The target was an IrrE N-terminal-like domain-containing protein, or possibly one domain of it.

Target sequence: MAIFNDSSDLQRYLINQNLFDYQKLINEFDIDIVRSNEMPETLLGLAVPRTRTIFINSTPSPVGGTFVLIHELTHVLMGVESAAFYKSSYVSTRKNEVVANNGAFFILVREFINQWSIDKLHFNVNTFMDYYRIPLMYYFQIKAFVAQHVDEIFA

Its site combined a largely hydrophobic patch of strands with neighbouring loops and a rim of charged residues. The binder was an 87-residue minibinder with three helices. All structures and binding outcomes here were computed, and none was measured.

Starting binder: MVTLTELAVILAMIVSVLKDMDDDEDEEEIEKLLEEAKKLAKKKPGVKIEIDGDKVVVSSKDGKLVFKKENALDVLVLVILKYKKER

Predicted starting complex, target first:
Amino acid sequence: MAIFNDSSDLQRYLINQNLFDYQKLINEFDIDIVRSNEMPETLLGLAVPRTRTIFINSTPSPVGGTFVLIHELTHVLMGVESAAFYKSSYVSTRKNEVVANNGAFFILVREFINQWSIDKLHFNVNTFMDYYRIPLMYYFQIKAFVAQHVDEIFA
Amino acid sequence: MVTLTELAVILAMIVSVLKDMDDDEDEEEIEKLLEEAKKLAKKKPGVKIEIDGDKVVVSSKDGKLVFKKENALDVLVLVILKYKKER
């Protein structure tokens, strides 16, 4: 059920399609987003790749809703079920969660730089993280990821 | 009464718990996830989740849903498809 085999496959697709708008990606693959206020407050989102469905907790959270959505989107694109997502799960070193976070960073940074016309000389990790309300604990991971993938992100 | 959306969320949490148990990586995290699923079920009167050996039982005053752990994802898919048809 995976749409992409790995992170490099996703990155190549986005670059080849000149795609910066994650909403187009959601529409392209007919991904259904279900928002619910009946999810536990500790569960921010769920991904069910087999039905291309994402559940998003509509209850307010300090974690940005777009970041949660794109994290779950990456699970759907990679075909990895994610049924529980709460604040402590972001500290997980599990391969699937690292891949989902890096996928989300790639998608969101490209949307951010396109929306605000930011080149690599003016990109600021703190501004990006504030915009999407990404937890501060990811600062060094995002900084390293952007440095490693600067040519792909700003292609 | 348990809506199809609530049932899907419960089943998705169960699937995640069952997948994490197979990985054997963090038993404390798995127990927390299972506890959260049970809390969600308790918010609805008479909803109960039991995991007994190779079976999962989701029960309410309207009936029981019993399935093997290996079939949990299939059950979740069926519930989501039903939800999409009825909305």
């Amino acid at each position: 059920m995976a749409i992409f085999n790995d992170s490099s496959d996703l990155q190549r697709y986005l670059i080849n399609q000149n795609l910066f708008d994650y909403q187009k990606l959601i529409n392209e693959f007919d991904i259904d987003i279900v928002r619910s206020n009946e999810m536990p407050e500790t569960l921010l989102g769920l991904a069910v790749p087999r039905t291309r469905t994402i559940f998003i907790n509509s209850t307010p959270s300090p974690v940005g809703g777009t970041f949660v959505l794109i994290h779950e989107l990456t699970h759907v694109l990679m075909g990895v079920e994610s049924a529980a997502f709460y604040k402590s799960s972001y500290v997980s070193t599990r391969k699937n969660e690292v891949v989902a976070n890096n996928g989300a960073f790639f998608i969101l940074v490209r949307e951010f730089i396109n929306q605000w016309s930011i080149d690599k000389l003016h990109f600021n990790v703190n501004t990006f993280m504030d915009y999407y309300r990404i937890p501060l604990m990811y600062y060094f991971q995002i900084k390293a990821f952007v440095a490693q993938h600067v040519d792909e992100i700003f292609a | 009464m348990v809506t199809l959306t609530e049932l899907a969320v419960i089943l998705a949490m169960i699937v995640s718990v069952l997948k994490d148990m197979d990985d054997d990586e963090d038993e404390e995290e798995i127990e927390k996830l299972l506890e959260e699923a049970k809390k969600l079920a308790k918010k609805k009167p008479g909803v109960k989740i039991e995991i007994d050996g190779d079976k999962v039982v989701v029960s309410s005053k309207d009936g029981k849903l019993v399935f093997k752990k290996e079939n949990a994802l299939d059950v979740l898919v069926l519930v989501i498809l039903k939800y999409k048809k009825e909305r």

At the start, binder helices 1 and 3 lay against target L46, V48 and F55, while helix 2 met the loop around target P40. Each variant was compared with the baseline, the best design up to that point.

## L73->E

Binder L73, in helix 3, rested against target R50 and E81. With L73->E, binding was predicted to be tighter, and the variant became the baseline. Glutamate kept the contact with R50 but sat near the like-charged E81, and binder E25 lost its salt bridge to target R94. A polar side chain may have suited this charged rim better than leucine.

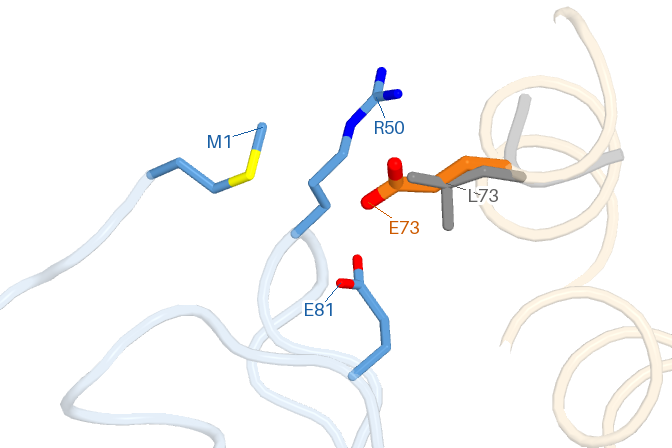
L73->E near target M1, R50 and E81, with the old side chain gray, the new one orange and target residues blue. In every panel, a dashed line is a polar contact in that particular model; a bond that most other predictions lack is treated as absent in the text.

## E73->K/Y83->F

This variant reversed the charge of binder E73, beside target R50 and E81, and removed the hydroxyl of Y83, which touched target V34. The modelled interface was far less stable, and no reliable pose emerged. Repulsion between lysine and R50 was a plausible cause, though neither swap was tested alone.

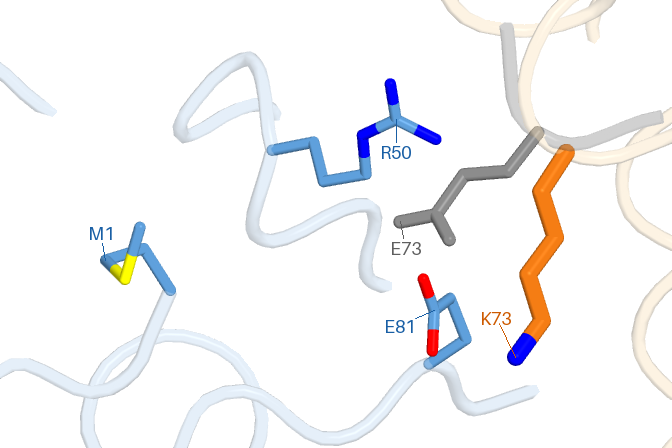
E73->K with target M1, R50 and E81.

## K44->Y/L76->F

Binder loop residue K44 had no consistent target contact, while L76 in helix 3 lay against target V48. Introducing K44->Y/L76->F was expected to weaken binding greatly. The binder could not be placed with confidence. Phenylalanine may have been too bulky against the strands, but the loop swap could also have contributed.

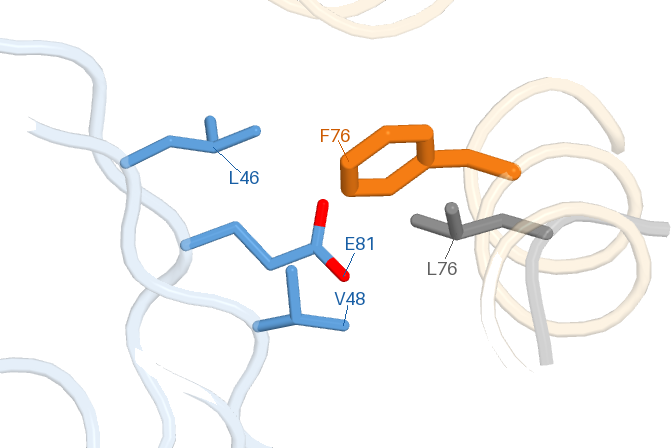
L76->F with target L46, V48 and E81.

## E29->T

Binder E29, in helix 2, touched target S92 and hydrogen-bonded to it. The E29->T variant bound about as well as the baseline in the prediction and was not kept. Threonine leaned on target Y90 instead, suggesting that the hydrogen bond was dispensable or that the new contact made up for it.

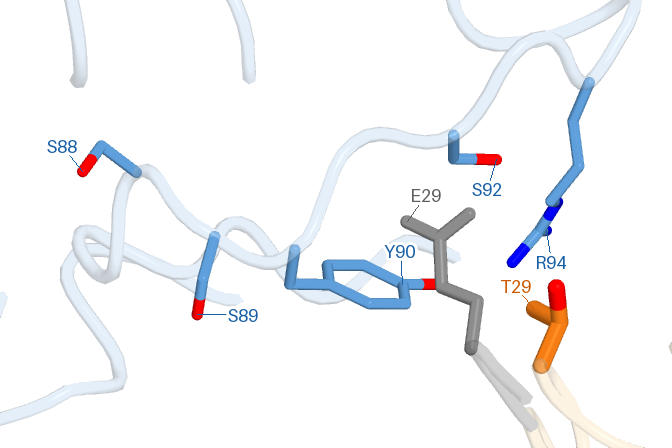
E29->T with target S88, Y90, S92 and R94.

## E25->K

This swap reversed the charge of binder E25, a loop residue resting on target R94. Predicted affinity stayed at about the baseline level, and E25 was retained. Lysine found no steady partner, perhaps because the loop let it turn away from the arginine at little cost.

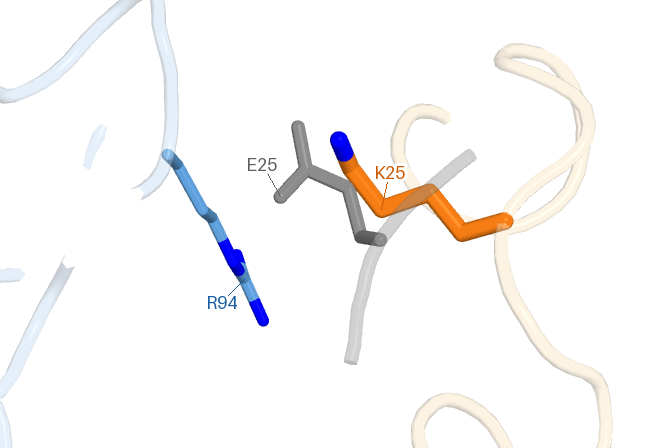
E25->K with target R94.

## E29->S/D74->Q

These swaps removed two binder acids: E29, hydrogen-bonded to target S92, and D74 in helix 3, salt-bridged to target R50. The computed outlook for binding was worse. Serine only grazed target Y90 and glutamine hardly reached R50, although binder E25 regained its bridge to target R94. Since position 29 had tolerated threonine, the lost R50 bridge was the likelier cause.

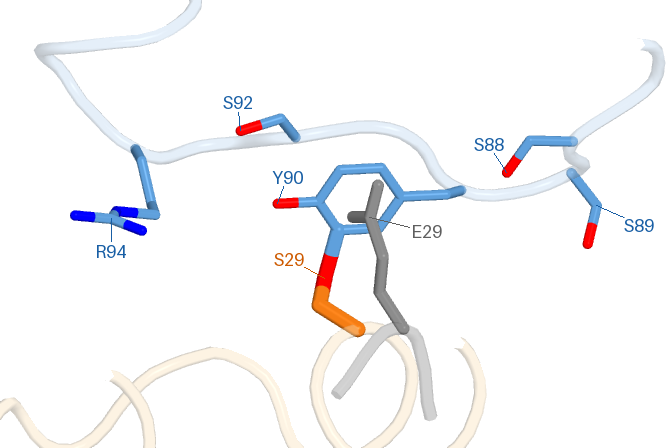
E29->S with target S88, Y90, S92 and R94.

## D20->K/D23->E

In binder helix 1, D20 formed a salt bridge with target R94, and D23 brushed target N96. D20->K/D23->E gave a binder predicted to be tighter, and both swaps were carried forward. E23 took over the bridge, while K20 had no steady target contact. The longer acid may have reached R94 from a better angle, but the two contributions were not separated.

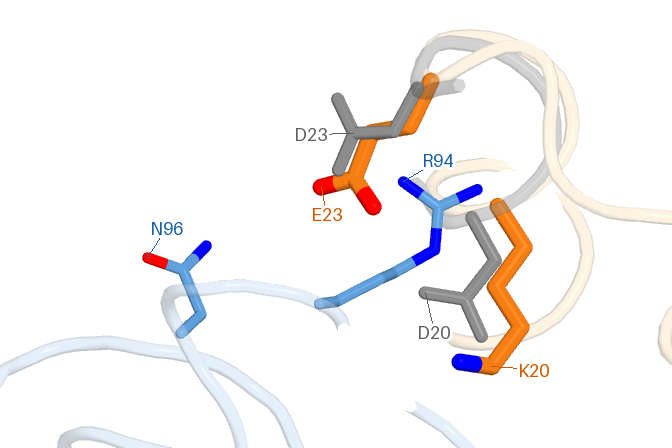
D20->K/D23->E with target R94 and N96.

## T3->R/I80->T

Binder T3, in the opening loop, hydrogen-bonded to target E38, and I80 in helix 3 sat among target V48, T51 and F55. After T3->R/I80->T, the modelled interface was about as stable as before, and the baseline stood. Arginine formed a salt bridge with E38, while threonine touched target T51 and T53 but left V48 and F55. A gain in charge pairing may have offset poorer hydrophobic packing.

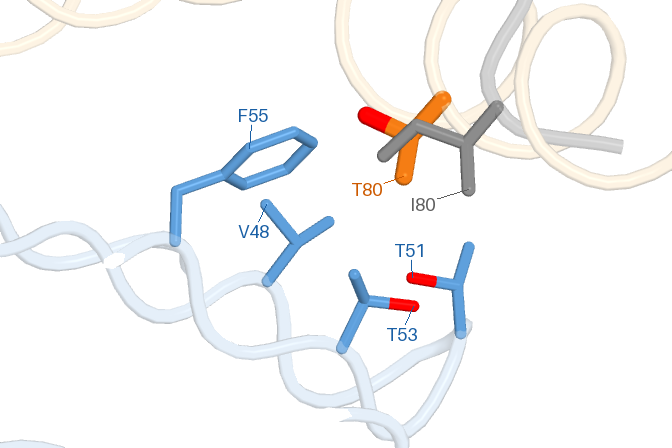
I80->T with target V48, T51, T53 and F55.

## E36->I/Y83->I

Binder E36, in helix 2, hydrogen-bonded to target T42, and Y83 lay on target V34. Putting isoleucine at both positions was predicted to weaken binding. The pose shifted, bringing I36 onto target F85 and I83 onto target F55. Binder E73 gained a salt bridge to target R50, but binder V9 and M13 lost target M39 and P40, respectively. Those losses may have outweighed the new contacts.

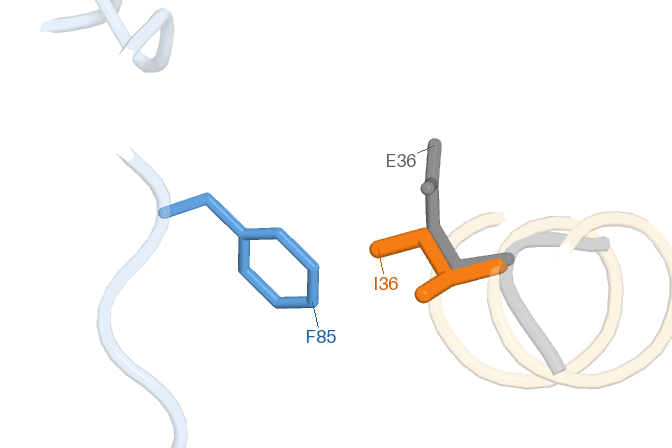
E36->I with target F85, the old binder superimposed on the new pose.

## E36->K/Y83->L

The same binder residues, contacting target T42 and V34 in the baseline, became lysine and leucine. This variant bound far worse in the prediction. Lysine scarcely met T42, and leucine had no steady contact. Binder A8 gained target F55, while binder E29 lost target Y90. Both variants at these positions gave up the T42 hydrogen bond and the V34 contact, suggesting that at least one mattered in this pose.

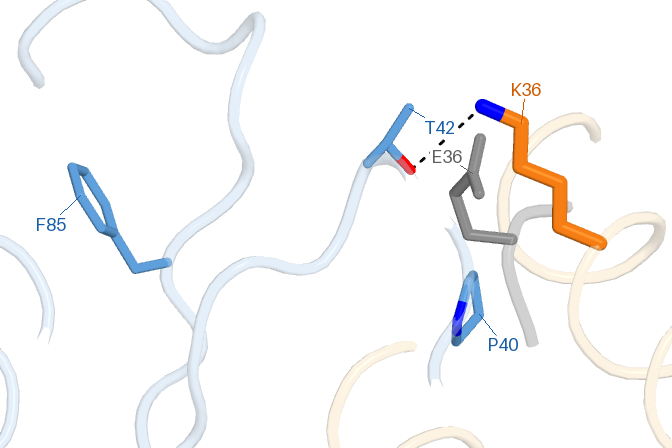
E36->K with target P40, T42 and F85.

## E25->D/E73->Y

In the baseline, binder E25 was salt-bridged to target R94, and E73 touched target R50. E25->D/E73->Y left computed affinity about level and was not adopted. Tyrosine reached target V48, R50 and E81 and hydrogen-bonded to the R50 backbone. However, D25 had no steady contact, binder E23 lost its R94 bridge, and helix 1 lost contacts with target M39 and P40. Gains and losses may have cancelled.

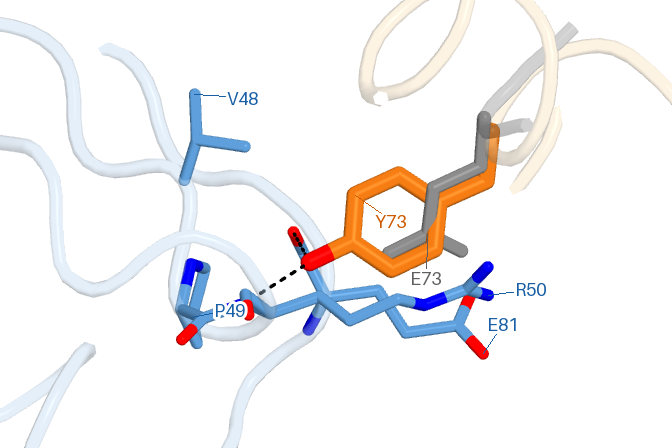
E73->Y with target V48, P49, R50 and E81.

## K19->N/I80->L

Binder K19, in helix 1, lay against target E81, and I80 against target V48, T51 and F55. The predicted outlook for K19->N/I80->L was strongly negative. No dependable pose remained to explain it. Leucine's different branching may have fitted the strands poorly, or the positive charge near E81 may have been needed.

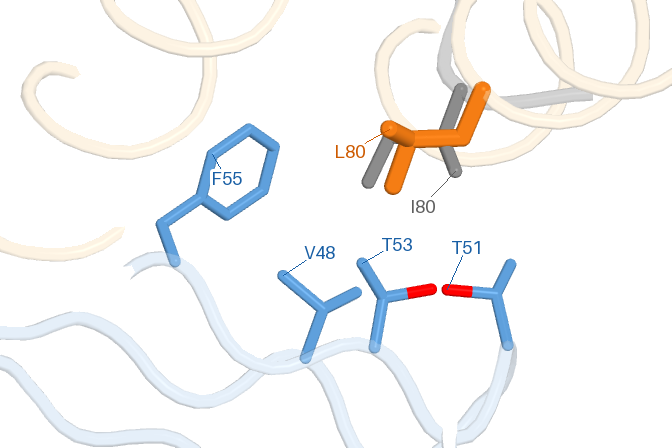
I80->L with target V48, T51, T53 and F55.

## E25->D

This single swap shortened binder E25, which lay along target R94 and formed a salt bridge with it. Predicted binding was on par with the baseline, which stayed unchanged. Aspartate kept the bridge without the packing. Together with the lysine result, this suggested that position 25 contributed little.

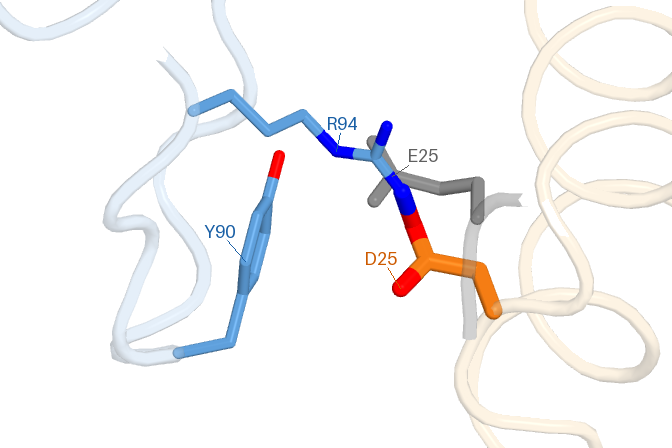
E25->D with target Y90 and R94.

## V77->K

Binder V77, in helix 3, nestled against target R50 and T51. With V77->K, the interface was computed to be far less stable, and the binder had no trustworthy placement. This single swap probably forced a long, positive side chain into a tight space beside an arginine.

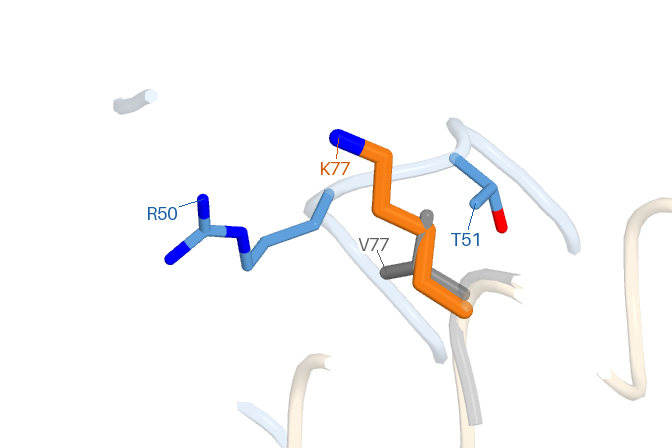
V77->K with target R50 and T51.

## V9->T/E73->Y

Binder V9, in helix 1, touched target M39, and E73 touched target R50. Introducing V9->T/E73->Y was predicted to weaken binding sharply, and the pose was left uncertain. Because Y73 had been tolerated alongside D25, suspicion fell on threonine, which has valine's shape but would bring a hydroxyl into a hydrophobic contact. That swap was not tested alone.

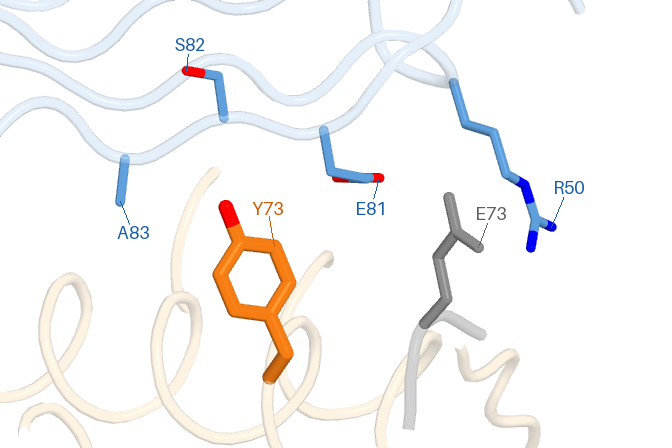
E73->Y with target R50, E81, S82 and A83, the variant superimposed on the earlier design's pose.

## T5->K/L40->I

Binder T5, in helix 1, only skimmed target S36, E38 and F55, while L40 in helix 2 rested on target P40. Relative to the baseline, T5->K/L40->I raised predicted affinity greatly, and both swaps were kept. In a shifted pose, lysine lay on target V34 and hydrogen-bonded to the backbone of target R35, while isoleucine spanned target E38, M39 and P40. Binder A8 and A12 gained target F55, with A12 leaving target L46. Better seating on the strands and adjoining loop may explain the gain, which could not be assigned to either swap.

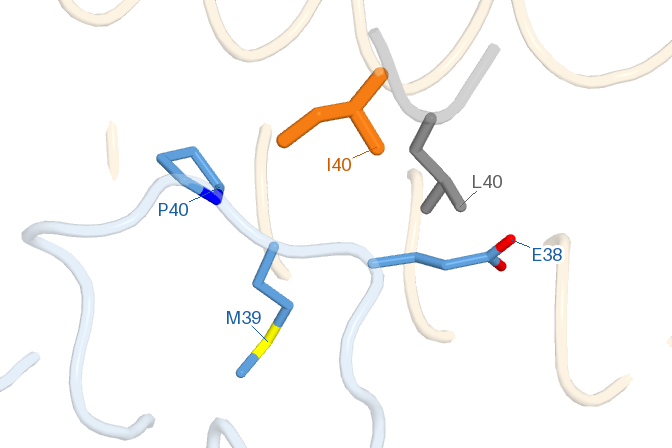
L40->I with target E38, M39 and P40, the old binder superimposed on the new pose.

## The resulting design

The best design carried T5->K/D20->K/D23->E/L40->I/L73->E. It was predicted to bind far better than the start, with a confidently modelled interface.

Final binder: MVTLKELAVILAMIVSVLKKMDEDEDEEEIEKLLEEAKKIAKKKPGVKIEIDGDKVVVSSKDGKLVFKKENAEDVLVLVILKYKKER

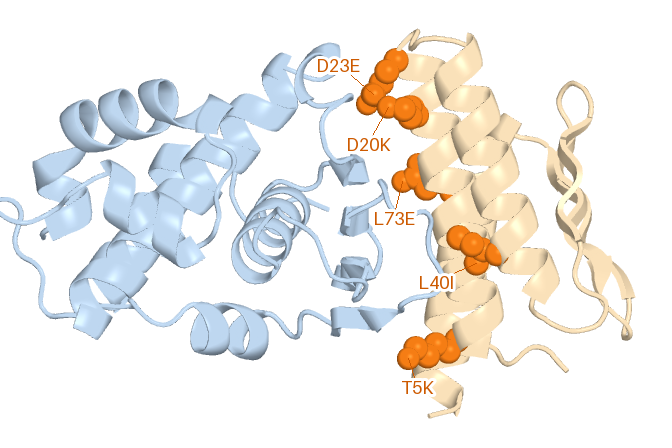
The final complex, with the target pale blue, the binder pale orange and side chains that differ from the start as orange spheres.

## What the target favored

The predictions favored compact hydrophobic side chains at the centre of the interface. Binder A8, V9, A12, L76 and I80 surrounded target F55, V77 met target R50 and T51, and M13 and I40 covered target M39 and P40.

Around that centre, the favored design mostly matched charges: binder D74 with target R50, K19 with target E81, K44 with target E38, and R87 with target D32. Binder K5 and K84 added hydrogen bonds to the target backbone. Binder position 73 favored glutamate over leucine and appeared to accept tyrosine, while positions 25 and 29 tolerated the single swaps tried. Some rim contacts depended on the pose, as binder E23 and Y83 no longer had steady target partners in the final model.

The clearest thing to avoid was lysine at binder position 77. Paired swaps gave less certain warnings against a polar residue at 9, an aromatic ring at 76, leucine at 80, lysine at 73, removing the charge at 19 or 74, and replacing E36 and Y83 together.